Designing an antibody against a DUF6894 protein

How does a binder cover a surface where greasy and charged side chains lie side by side? Burying the former is favorable, but stripping water from the latter costs energy unless polar partners are waiting. That is the problem posed by this site on a DUF6894 domain-containing protein from Microvirga. All structures and outcomes here are computed predictions, untested by experiment.

Target sequence: MPRYFFDTYDGERFFPDEEGQELEDTEAAKREAERALSDMARDGLPDGDQRSFIVSVRAEAGQVVLRAALSLVVEYPSRAQD

Starting antibody Fv: VH: QVQLKQSDAELVKPGASVKISCKASGYDIIWAIIHWVKQKPEQGLDWIGYIYMFSDVTKYNEKFKDKVTLTADKSSSTASMHLNSLTSEDSAVYFCKRDLDNEYYWGQGTTLTVSS VL: DILMTQSHKFMSTSVGDRVSITCKASQDISNYLAWYQQKPGRSPKVLIYSANKRHTGVPDRFTGSGSGTDFTLTISNVQSEDLTDYFCQQYNSLPVTFGVGTKLELK

Predicted structure:
């Protein structure tokens, strides 16, 4: 099975994945990326009104094959008037 | 290959405002987090904050929160830093930089001189 | 804020020598440390990330070591183009903070 590496940004730090994970295909890697985003959000939120989480998935040769992001943005419409 | 090009040096008067821009070239710029850094001669580097180009999410160093506003324009691949109420303490070289996928690109720097 | 201390603002060396530049963090930053080179009038250039990993295209005479609070950049076989400024940066937590730099000069 191909090996994929899941580099993550949790809104403060970049965490390169040095071990990787063997998965059947890019669709399986995409699902793992989505799971990683969910886990980071659960661990990192709440954290104010803005936060982003990013996953870059690399193949074994080093090329990025997909990226996914989850962002929180909170708006206070009455404050925007000031 | 990713390159970051910053706007030209600025000479401005105290009390004015200025916009420093950082234009990126490369296909994955919308996934970039663009950091801004201030460098004064002999005083080292201060991190100002970052903006995530995709979502406009920002984080600021508390030291600069009332001085700086970071914006992004995805259609032109340009991040901008707006500095207000300029004083001589704002005279510095300002850099943008990209930290994504273990690649660390810096713009060439923009010299801001605030002089009366 | 995490304070990054480079104890020597200036260090003298000769071409061909081995020199070590140190950086100390005020609290544990694991291996979330980068080293930069900066020539006068130029932007910083990353040499080392994750404390000991060379960035693409950096000559192997540059090595990084350390973890936690104490970090070292070692330059073996110093070349004339290496006689410039070096500083560390922590990215363990916001705000990102930098050492004030060490200038490597000809003895």
């Amino acid at each position: 099975m191909p090996r994929y590496f899941f580099d993550t940004y949790d809104g403060e730090r970049f965490f390169p994945d040095e071990e990787g994970q063997e998965l059947e295909d890019t669709e399986a890697a995409k699902r793992e990326a989505e799971r990683a985003l969910s886990d980071m959000a659960r661990d990192g939120l709440p954290d104010g009104d803005q936060r982003s989480f990013i996953v870059s998935v690399r193949a074994e040769a080093g090329q990025v094959v997909l990226r996914a992001a989850l962002s929180l943005v909170v708006e206070y419409p009455s404050r925007a008037q000031d | 290959q990713v390159q970051l090009k910053q706007s030209d040096a600025e000479l401005v008067k105290p009390g004015a405002s200025v916009k420093i821009s950082c234009k990126a070239s490369g296909y994955d710029i919308i996934w970039a987090i663009i950091h801004w850094v201030k460098q004064k001669p002999e005083q080292g580097l201060d991190w100002i904050g970052y903006i995530y180009m995709f979502s406009d999410v920002t984080k600021y160093n508390e030291k600069f929160k009332d001085k700086v506003t970071l914006t992004a324009d995805k259609s032109s691949s340009t991040a901008s830093m707006h500095l207000n109420s300029l004083t001589s303490e704002d005279s510095a070289v300002y850099f943008c930089k990209r930290d994504l996928d273990n690649e660390y690109y810096w713009g060439q720097g923009t010299t801001l001189t605030v002089s009366s | 804020d995490i304070l990054m201390t480079q104890s020597h603002k200036f260090m003298s060396t000769s071409v061909g020598d081995r020199v070590s530049i140190t950086c100390k963090a005020s609290q544990d930053i694991s291996n979330y440390l980068a080293w930069y080179q900066q020539k006068p009038g130029r932007s910083p250039k990353v040499l080392i990330y994750s404390a000991n990993k060379r960035h693409t295209g950096v000559p192997d005479r540059f090595t990084g070591s350390g973890s936690g609070t104490d970090f070292t950049l070692t330059i073996s076989n110093v070349q004339s183009e290496d006689l410039t400024d070096y500083f560390c940066q922590q990215y363990n937590s916001l705000p990102v903070t930098f050492g004030v730099g060490t200038k490597l000069e000809l003895k």

H: marks heavy-chain residues, L: marks light-chain residues, and target residues have no prefix. Numbering runs sequentially along each chain rather than following an antibody scheme.

At the start, the heavy chain lies against target strands bearing Y9, I54, A69 and R67, while the light chain meets a loop bearing E12, R13 and F15. Each variant is built on, and compared with, the current lead, initially this starting design.

What happens with L:Y32P+L:N92T?

Result: The modelled interface deteriorates. L:Y32 in CDR-L1 rested against R13 and F15, and L:N92 in CDR-L3 hydrogen-bonded to R13. The variant cannot be placed reliably on the target. Proline removes the aromatic ring and constrains the backbone, but either edit could be responsible.

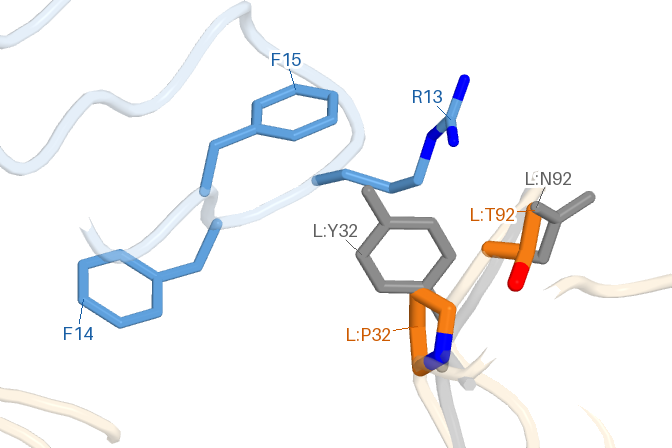
L:Y32P+L:N92T overlaid on the earlier pose near R13, F14 and F15, with old side chains gray, new ones orange and target residues blue. Here and below, any dashes link polar atoms that lie close in one sampled model; the description keeps to bonds found in a majority of the models.

How does H:D101E+L:Y32P+L:N92S fare?

Result: It is expected to reduce affinity. H:D101 in CDR-H3 formed a hydrogen bond with S56 and a salt bridge with R67. Glutamate keeps the charge but reaches farther. With the light chain's R13 partners also changed and no dependable pose, its own effect is unknown.

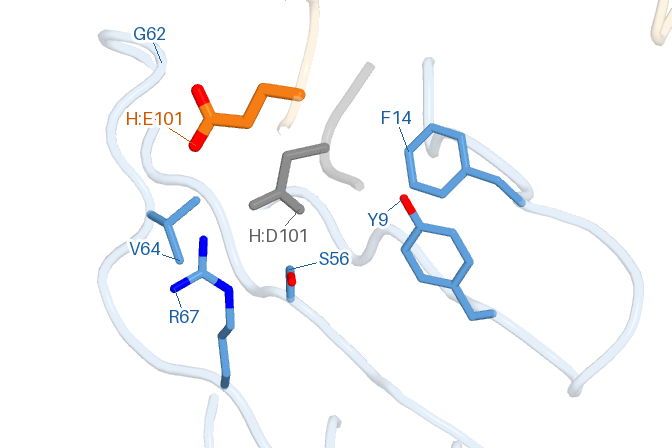
H:D101E overlaid on the earlier pose near F14, S56 and R67.

What about H:D56R+H:K59R+L:Y32F?

Result: The modelled interface improves greatly, and this becomes the current lead. In CDR-H2, H:K59 paired with D47, whereas H:R59 bridges to both D47 and E12, despite the nearby positive R51. Arginine's broad guanidinium group plausibly serves neighboring acids better. H:R56 only grazes Q50, as aspartate did, and L:F32 keeps the packing on R13 and F15. L:N92 loses its backbone hydrogen bond to R13. This comparison alone cannot divide the credit.

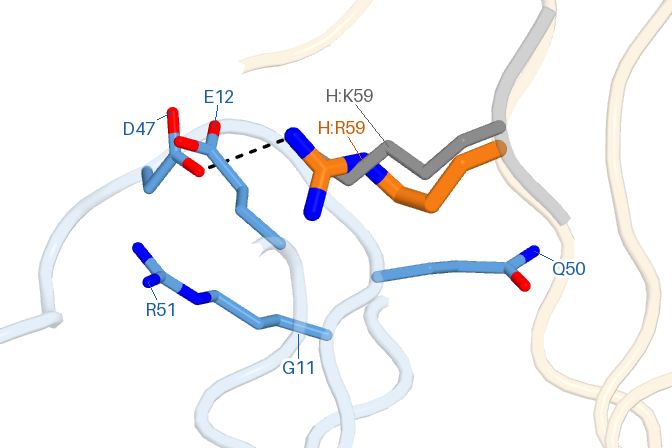
H:K59R with E12, D47, Q50 and R51.

What does H:L100E do in CDR-H3?

Result: Predicted affinity falls sharply. Leucine lay against R67, but glutamate finds no lasting partner, and H:N102 loses contact with F14. An acid near an arginine is no guarantee of a salt bridge, and nonpolar contact seems more useful here.

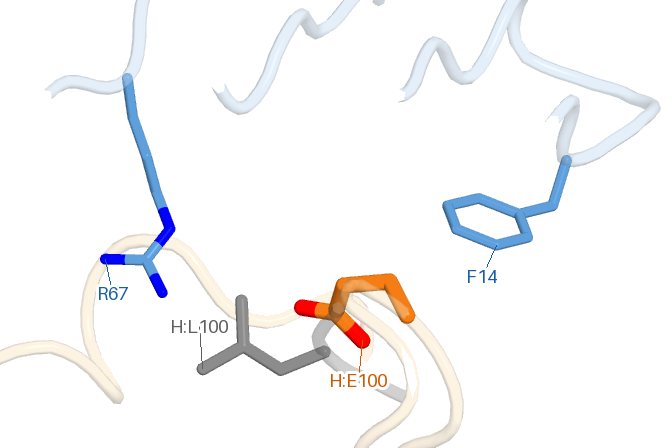
H:L100E with F14 and R67.

What follows from restoring lysine with H:R59K?

Result: The modelled interface deteriorates badly. Arginine paired with E12 and D47, and with lysine no trustworthy pose emerges. This single edit shows that arginine matters in the current lead, probably through its shape and hydrogen bonding, since the charge is unchanged. The starting design did dock with lysine, so context matters too.

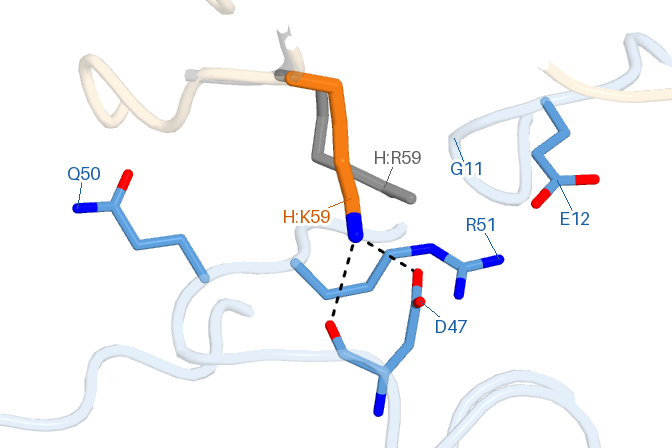
H:R59K with E12, D47 and R51.

And H:I33T+H:R59K+L:L94A?

Result: A large loss of affinity is predicted. H:I33 in CDR-H1 packed against Y9 and I54, H:R59 paired with E12 and D47, and L:L94 in CDR-L3 leaned on E12. The antibody now docks differently: H:T33 packs against G62 and hydrogen-bonds to its backbone, L:A94 meets E60, and H:K59 skims E60. New contacts need not make up for old ones.

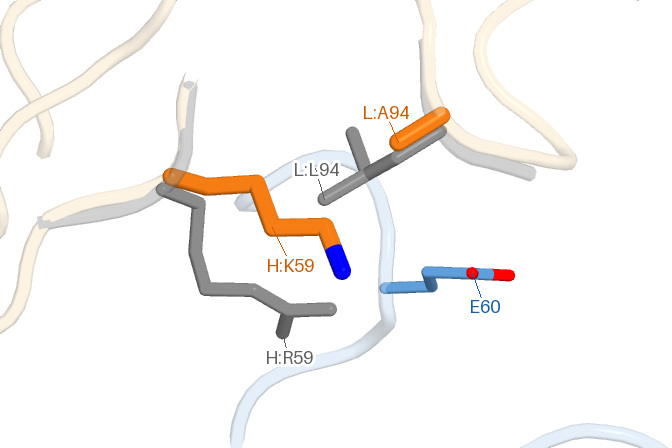
H:R59K+L:L94A near E60, with the old binder overlaid on the new pose.

How does CDR-H2 respond to H:Y50R?

Result: The modelled interface deteriorates markedly. Tyrosine packed against Y9 and hydrogen-bonded to the G11 backbone, and arginine keeps only the bond. The H:T58 backbone bond to Q50 and the H:R59 bridge to D47 also disappear, suggesting that the ring helps seat the whole loop.

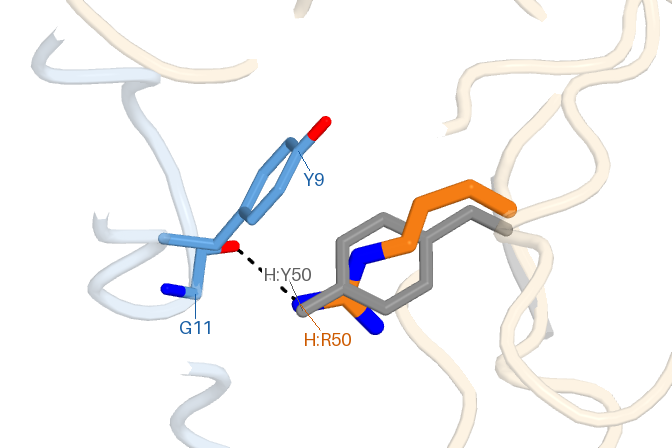
H:Y50R with Y9 and G11.

What is the effect of H:V57G, in the same loop?

Result: It is expected to reduce affinity substantially. Valine sat against Q50 and R51, and the glycine variant has no convincing placement. Removing the side chain probably both sacrifices packing and loosens the loop.

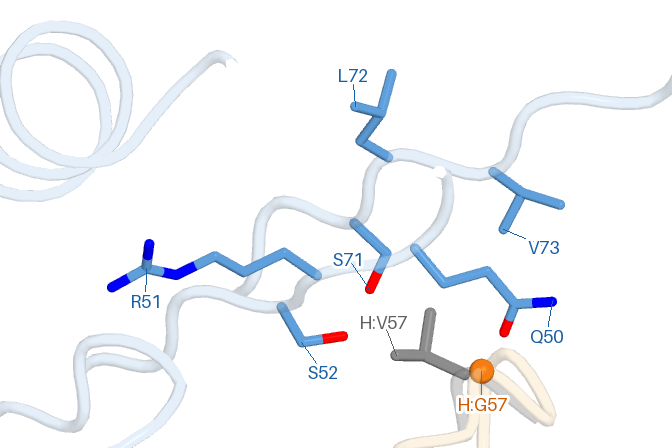
H:V57G overlaid on the earlier pose near Q50, R51 and S52.

Where does H:D101N+L:L94P lead?

Result: The modelled interface is much poorer. H:D101 engaged S56 and R67, and L:L94 packed on E12, but the variant's pose is uncertain. Asparagine removes a charge and proline restricts CDR-L3, so either could contribute.

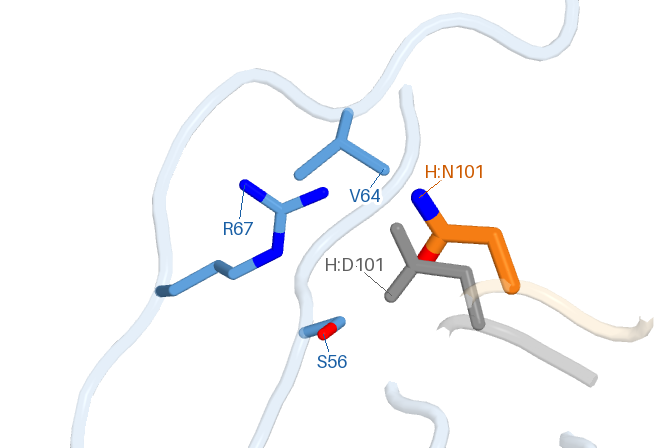
H:D101N overlaid on the earlier pose near S56, V64 and R67.

What happens in CDR-L3 with L:Y91I?

Result: Predicted affinity drops steeply, and no reliable pose is found. Tyrosine only brushed E12, R13 and F14, so direct contacts do not explain the loss. It may support the shape of the surrounding loops.

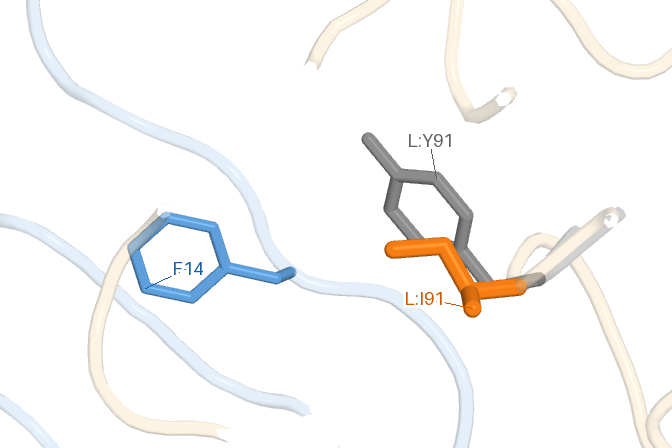
L:Y91I overlaid on the earlier pose near F14.

How does H:R56Q+L:F32Y compare?

Result: The modelled interface deteriorates. Glutamine, like arginine, hardly reaches Q50, and tyrosine packs on R13 and F15 as phenylalanine did. L:N92 even regains hydrogen bonds to R13. The contacts do not account for the decline, and the two edits cannot be separated.

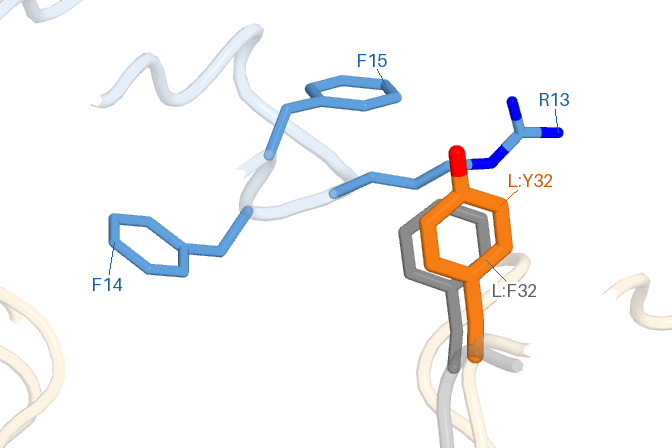
L:F32Y with R13, F14 and F15.

What of L:Y91H+L:N92S?

Result: The pair is expected to reduce affinity greatly. Histidine stays at the fringe of E12, R13 and F14. L:S92 gains a backbone hydrogen bond to R13, which asparagine scarcely touched, but H:D101 now lies near the like-charged D7. Repulsion or lost support from tyrosine may outweigh the new bond.

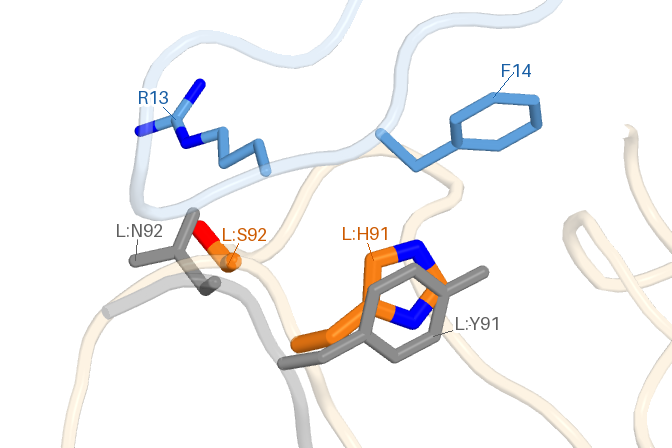
L:Y91H+L:N92S with R13 and F14.

What does H:D101N do by itself?

Result: The modelled interface deteriorates severely. Aspartate bonded to S56 and R67, and the asparagine variant cannot be positioned with confidence. The two side chains are nearly the same size and both form hydrogen bonds, which points to the negative charge facing R67 as the important feature.

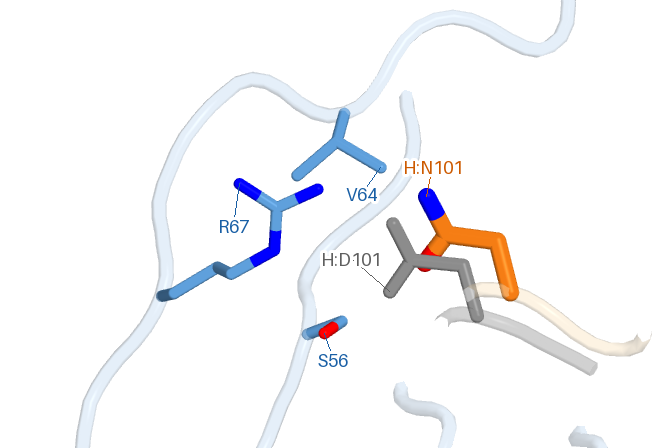
H:D101N overlaid on the earlier pose near S56, V64 and R67.

How does L:S93K in CDR-L3 fare?

Result: It is expected to enhance affinity, and the variant becomes the current lead. Lysine, like serine, makes only glancing contact with E12, but neighboring L:L94 gains a backbone hydrogen bond to that residue. A small loop adjustment or longer-range attraction to the acid may be responsible.

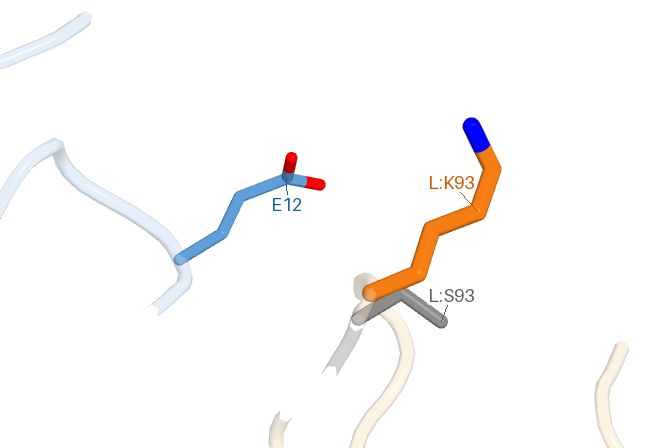
L:S93K with E12.

What about a different ring in CDR-L1, with L:F32H?

Result: The modelled interface deteriorates considerably. Phenylalanine covered R13 and F15, whereas histidine keeps only R13, and H:Y50 loses its packing on G11. The smaller, more polar ring appears to be a poor partner for F15.

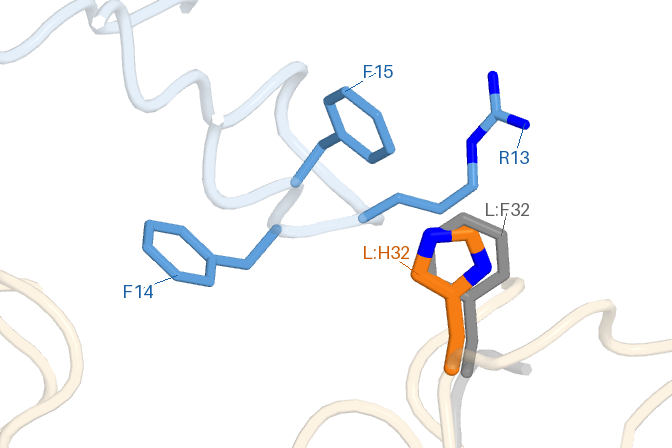
L:F32H with R13, F14 and F15.

What happens in CDR-H2 with H:Y52T?

Result: The modelled interface improves, giving a new current lead. Tyrosine lay across S52, I54 and A69, while threonine just skirts S52. H:F54 now packs on I54 and A69, and H:W31 gains contact with A69, although H:Y50 loses Y9. Neighbors seem to take over the hydrophobic patch that tyrosine vacates.

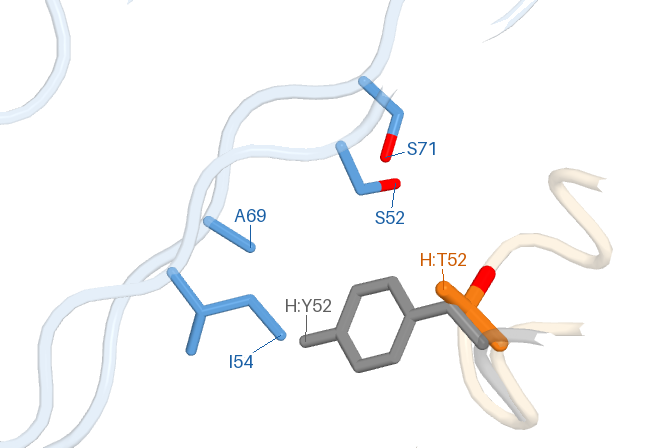
H:Y52T with S52, I54 and A69.

And what does H:T52F+H:N102D bring?

Result: Predicted affinity rises, and this variant becomes the current lead. H:F52 covers S52, I54 and A69, taking over the latter two from H:F54. H:Y50 regains Y9, and L:K53 adds packing on P16. In CDR-H3, H:D102 rests on F14 as asparagine did. A ring without tyrosine's hydroxyl may suit this largely nonpolar patch, but neither edit is tested alone.

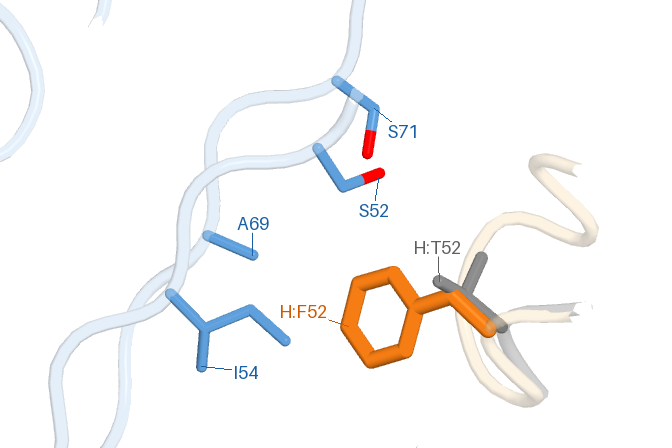
H:T52F with S52, I54, A69 and S71.

What is the outcome of H:I33T+H:R59K+L:F32Y?

Result: The modelled interface deteriorates sharply, leaving no credible pose. In the current lead, H:I33 packs on Y9 and I54, H:R59 bonds to D47 and the Q50 backbone, and L:F32 covers R13 and F15. Lysine is a likely contributor, given its earlier effect alone, but the other edits may share responsibility.

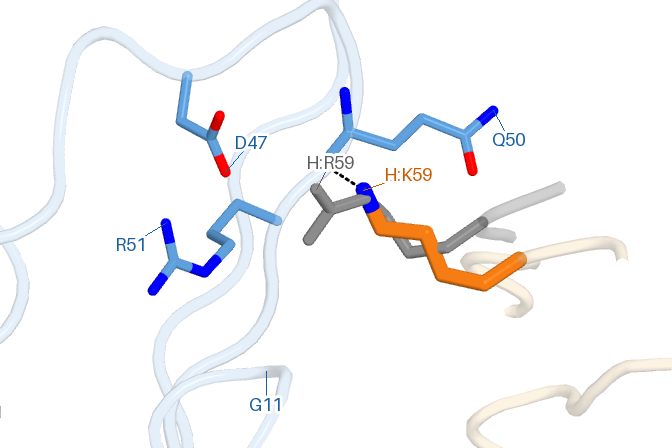
H:R59K with D47, Q50 and R51.

The best design overall is therefore the lead obtained with H:T52F+H:N102D. Relative to the start it carries H:Y52F+H:D56R+H:K59R+H:N102D+L:Y32F+L:S93K. Its interface is confidently modelled and its predicted affinity is much higher.

Final sequence: VH: QVQLKQSDAELVKPGASVKISCKASGYDIIWAIIHWVKQKPEQGLDWIGYIFMFSRVTRYNEKFKDKVTLTADKSSSTASMHLNSLTSEDSAVYFCKRDLDDEYYWGQGTTLTVSS VL: DILMTQSHKFMSTSVGDRVSITCKASQDISNFLAWYQQKPGRSPKVLIYSANKRHTGVPDRFTGSGSGTDFTLTISNVQSEDLTDYFCQQYNKLPVTFGVGTKLELK

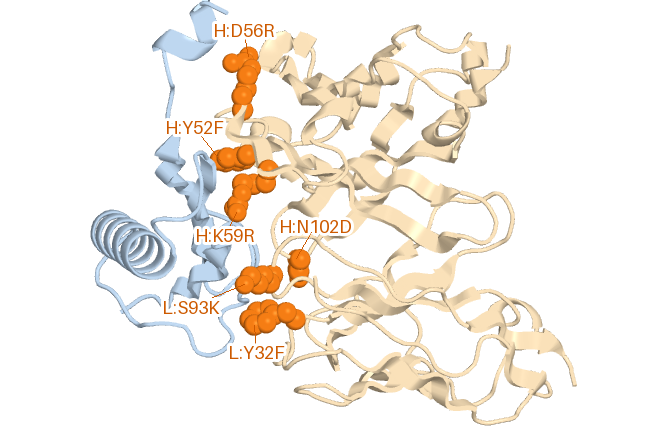
The final complex, with the target pale blue, the binder pale orange and side chains that differ from the start shown as orange spheres.

What, then, does this target want? The predictions favor nonpolar cover for the strands: H:W31 on R67, A68 and A69, H:I33 on Y9 and I54, H:V57 on Q50, R51 and S52, and H:L100 against R67. H:Y50 supplies both a ring for Y9 and a hydrogen bond to G11. The patch at I54 and A69 can be covered by H:F52 or, when that position is small, by H:F54. On the light chain, L:F32 suits R13 and F15, and L:Y91 is worth keeping despite its slight contact.

They also favor well-placed charges: aspartate at H:101 for R67 and S56, arginine at H:59 for D47, and lysine at L:93 near E12. The salt bridges from H:D28 to R67 and L:K53 to E18, and the hydrogen bonds from H:S55 to S52 and S71, appear in both the starting and final models but are not tested by any edit.

The predictions argue against neutralizing H:D101, returning H:R59 to lysine, putting charges in place of H:Y50 or H:L100, stripping H:V57 to glycine, and replacing L:F32 with histidine. Every variant that adds a proline to the light-chain loops also loses ground, though always alongside other edits.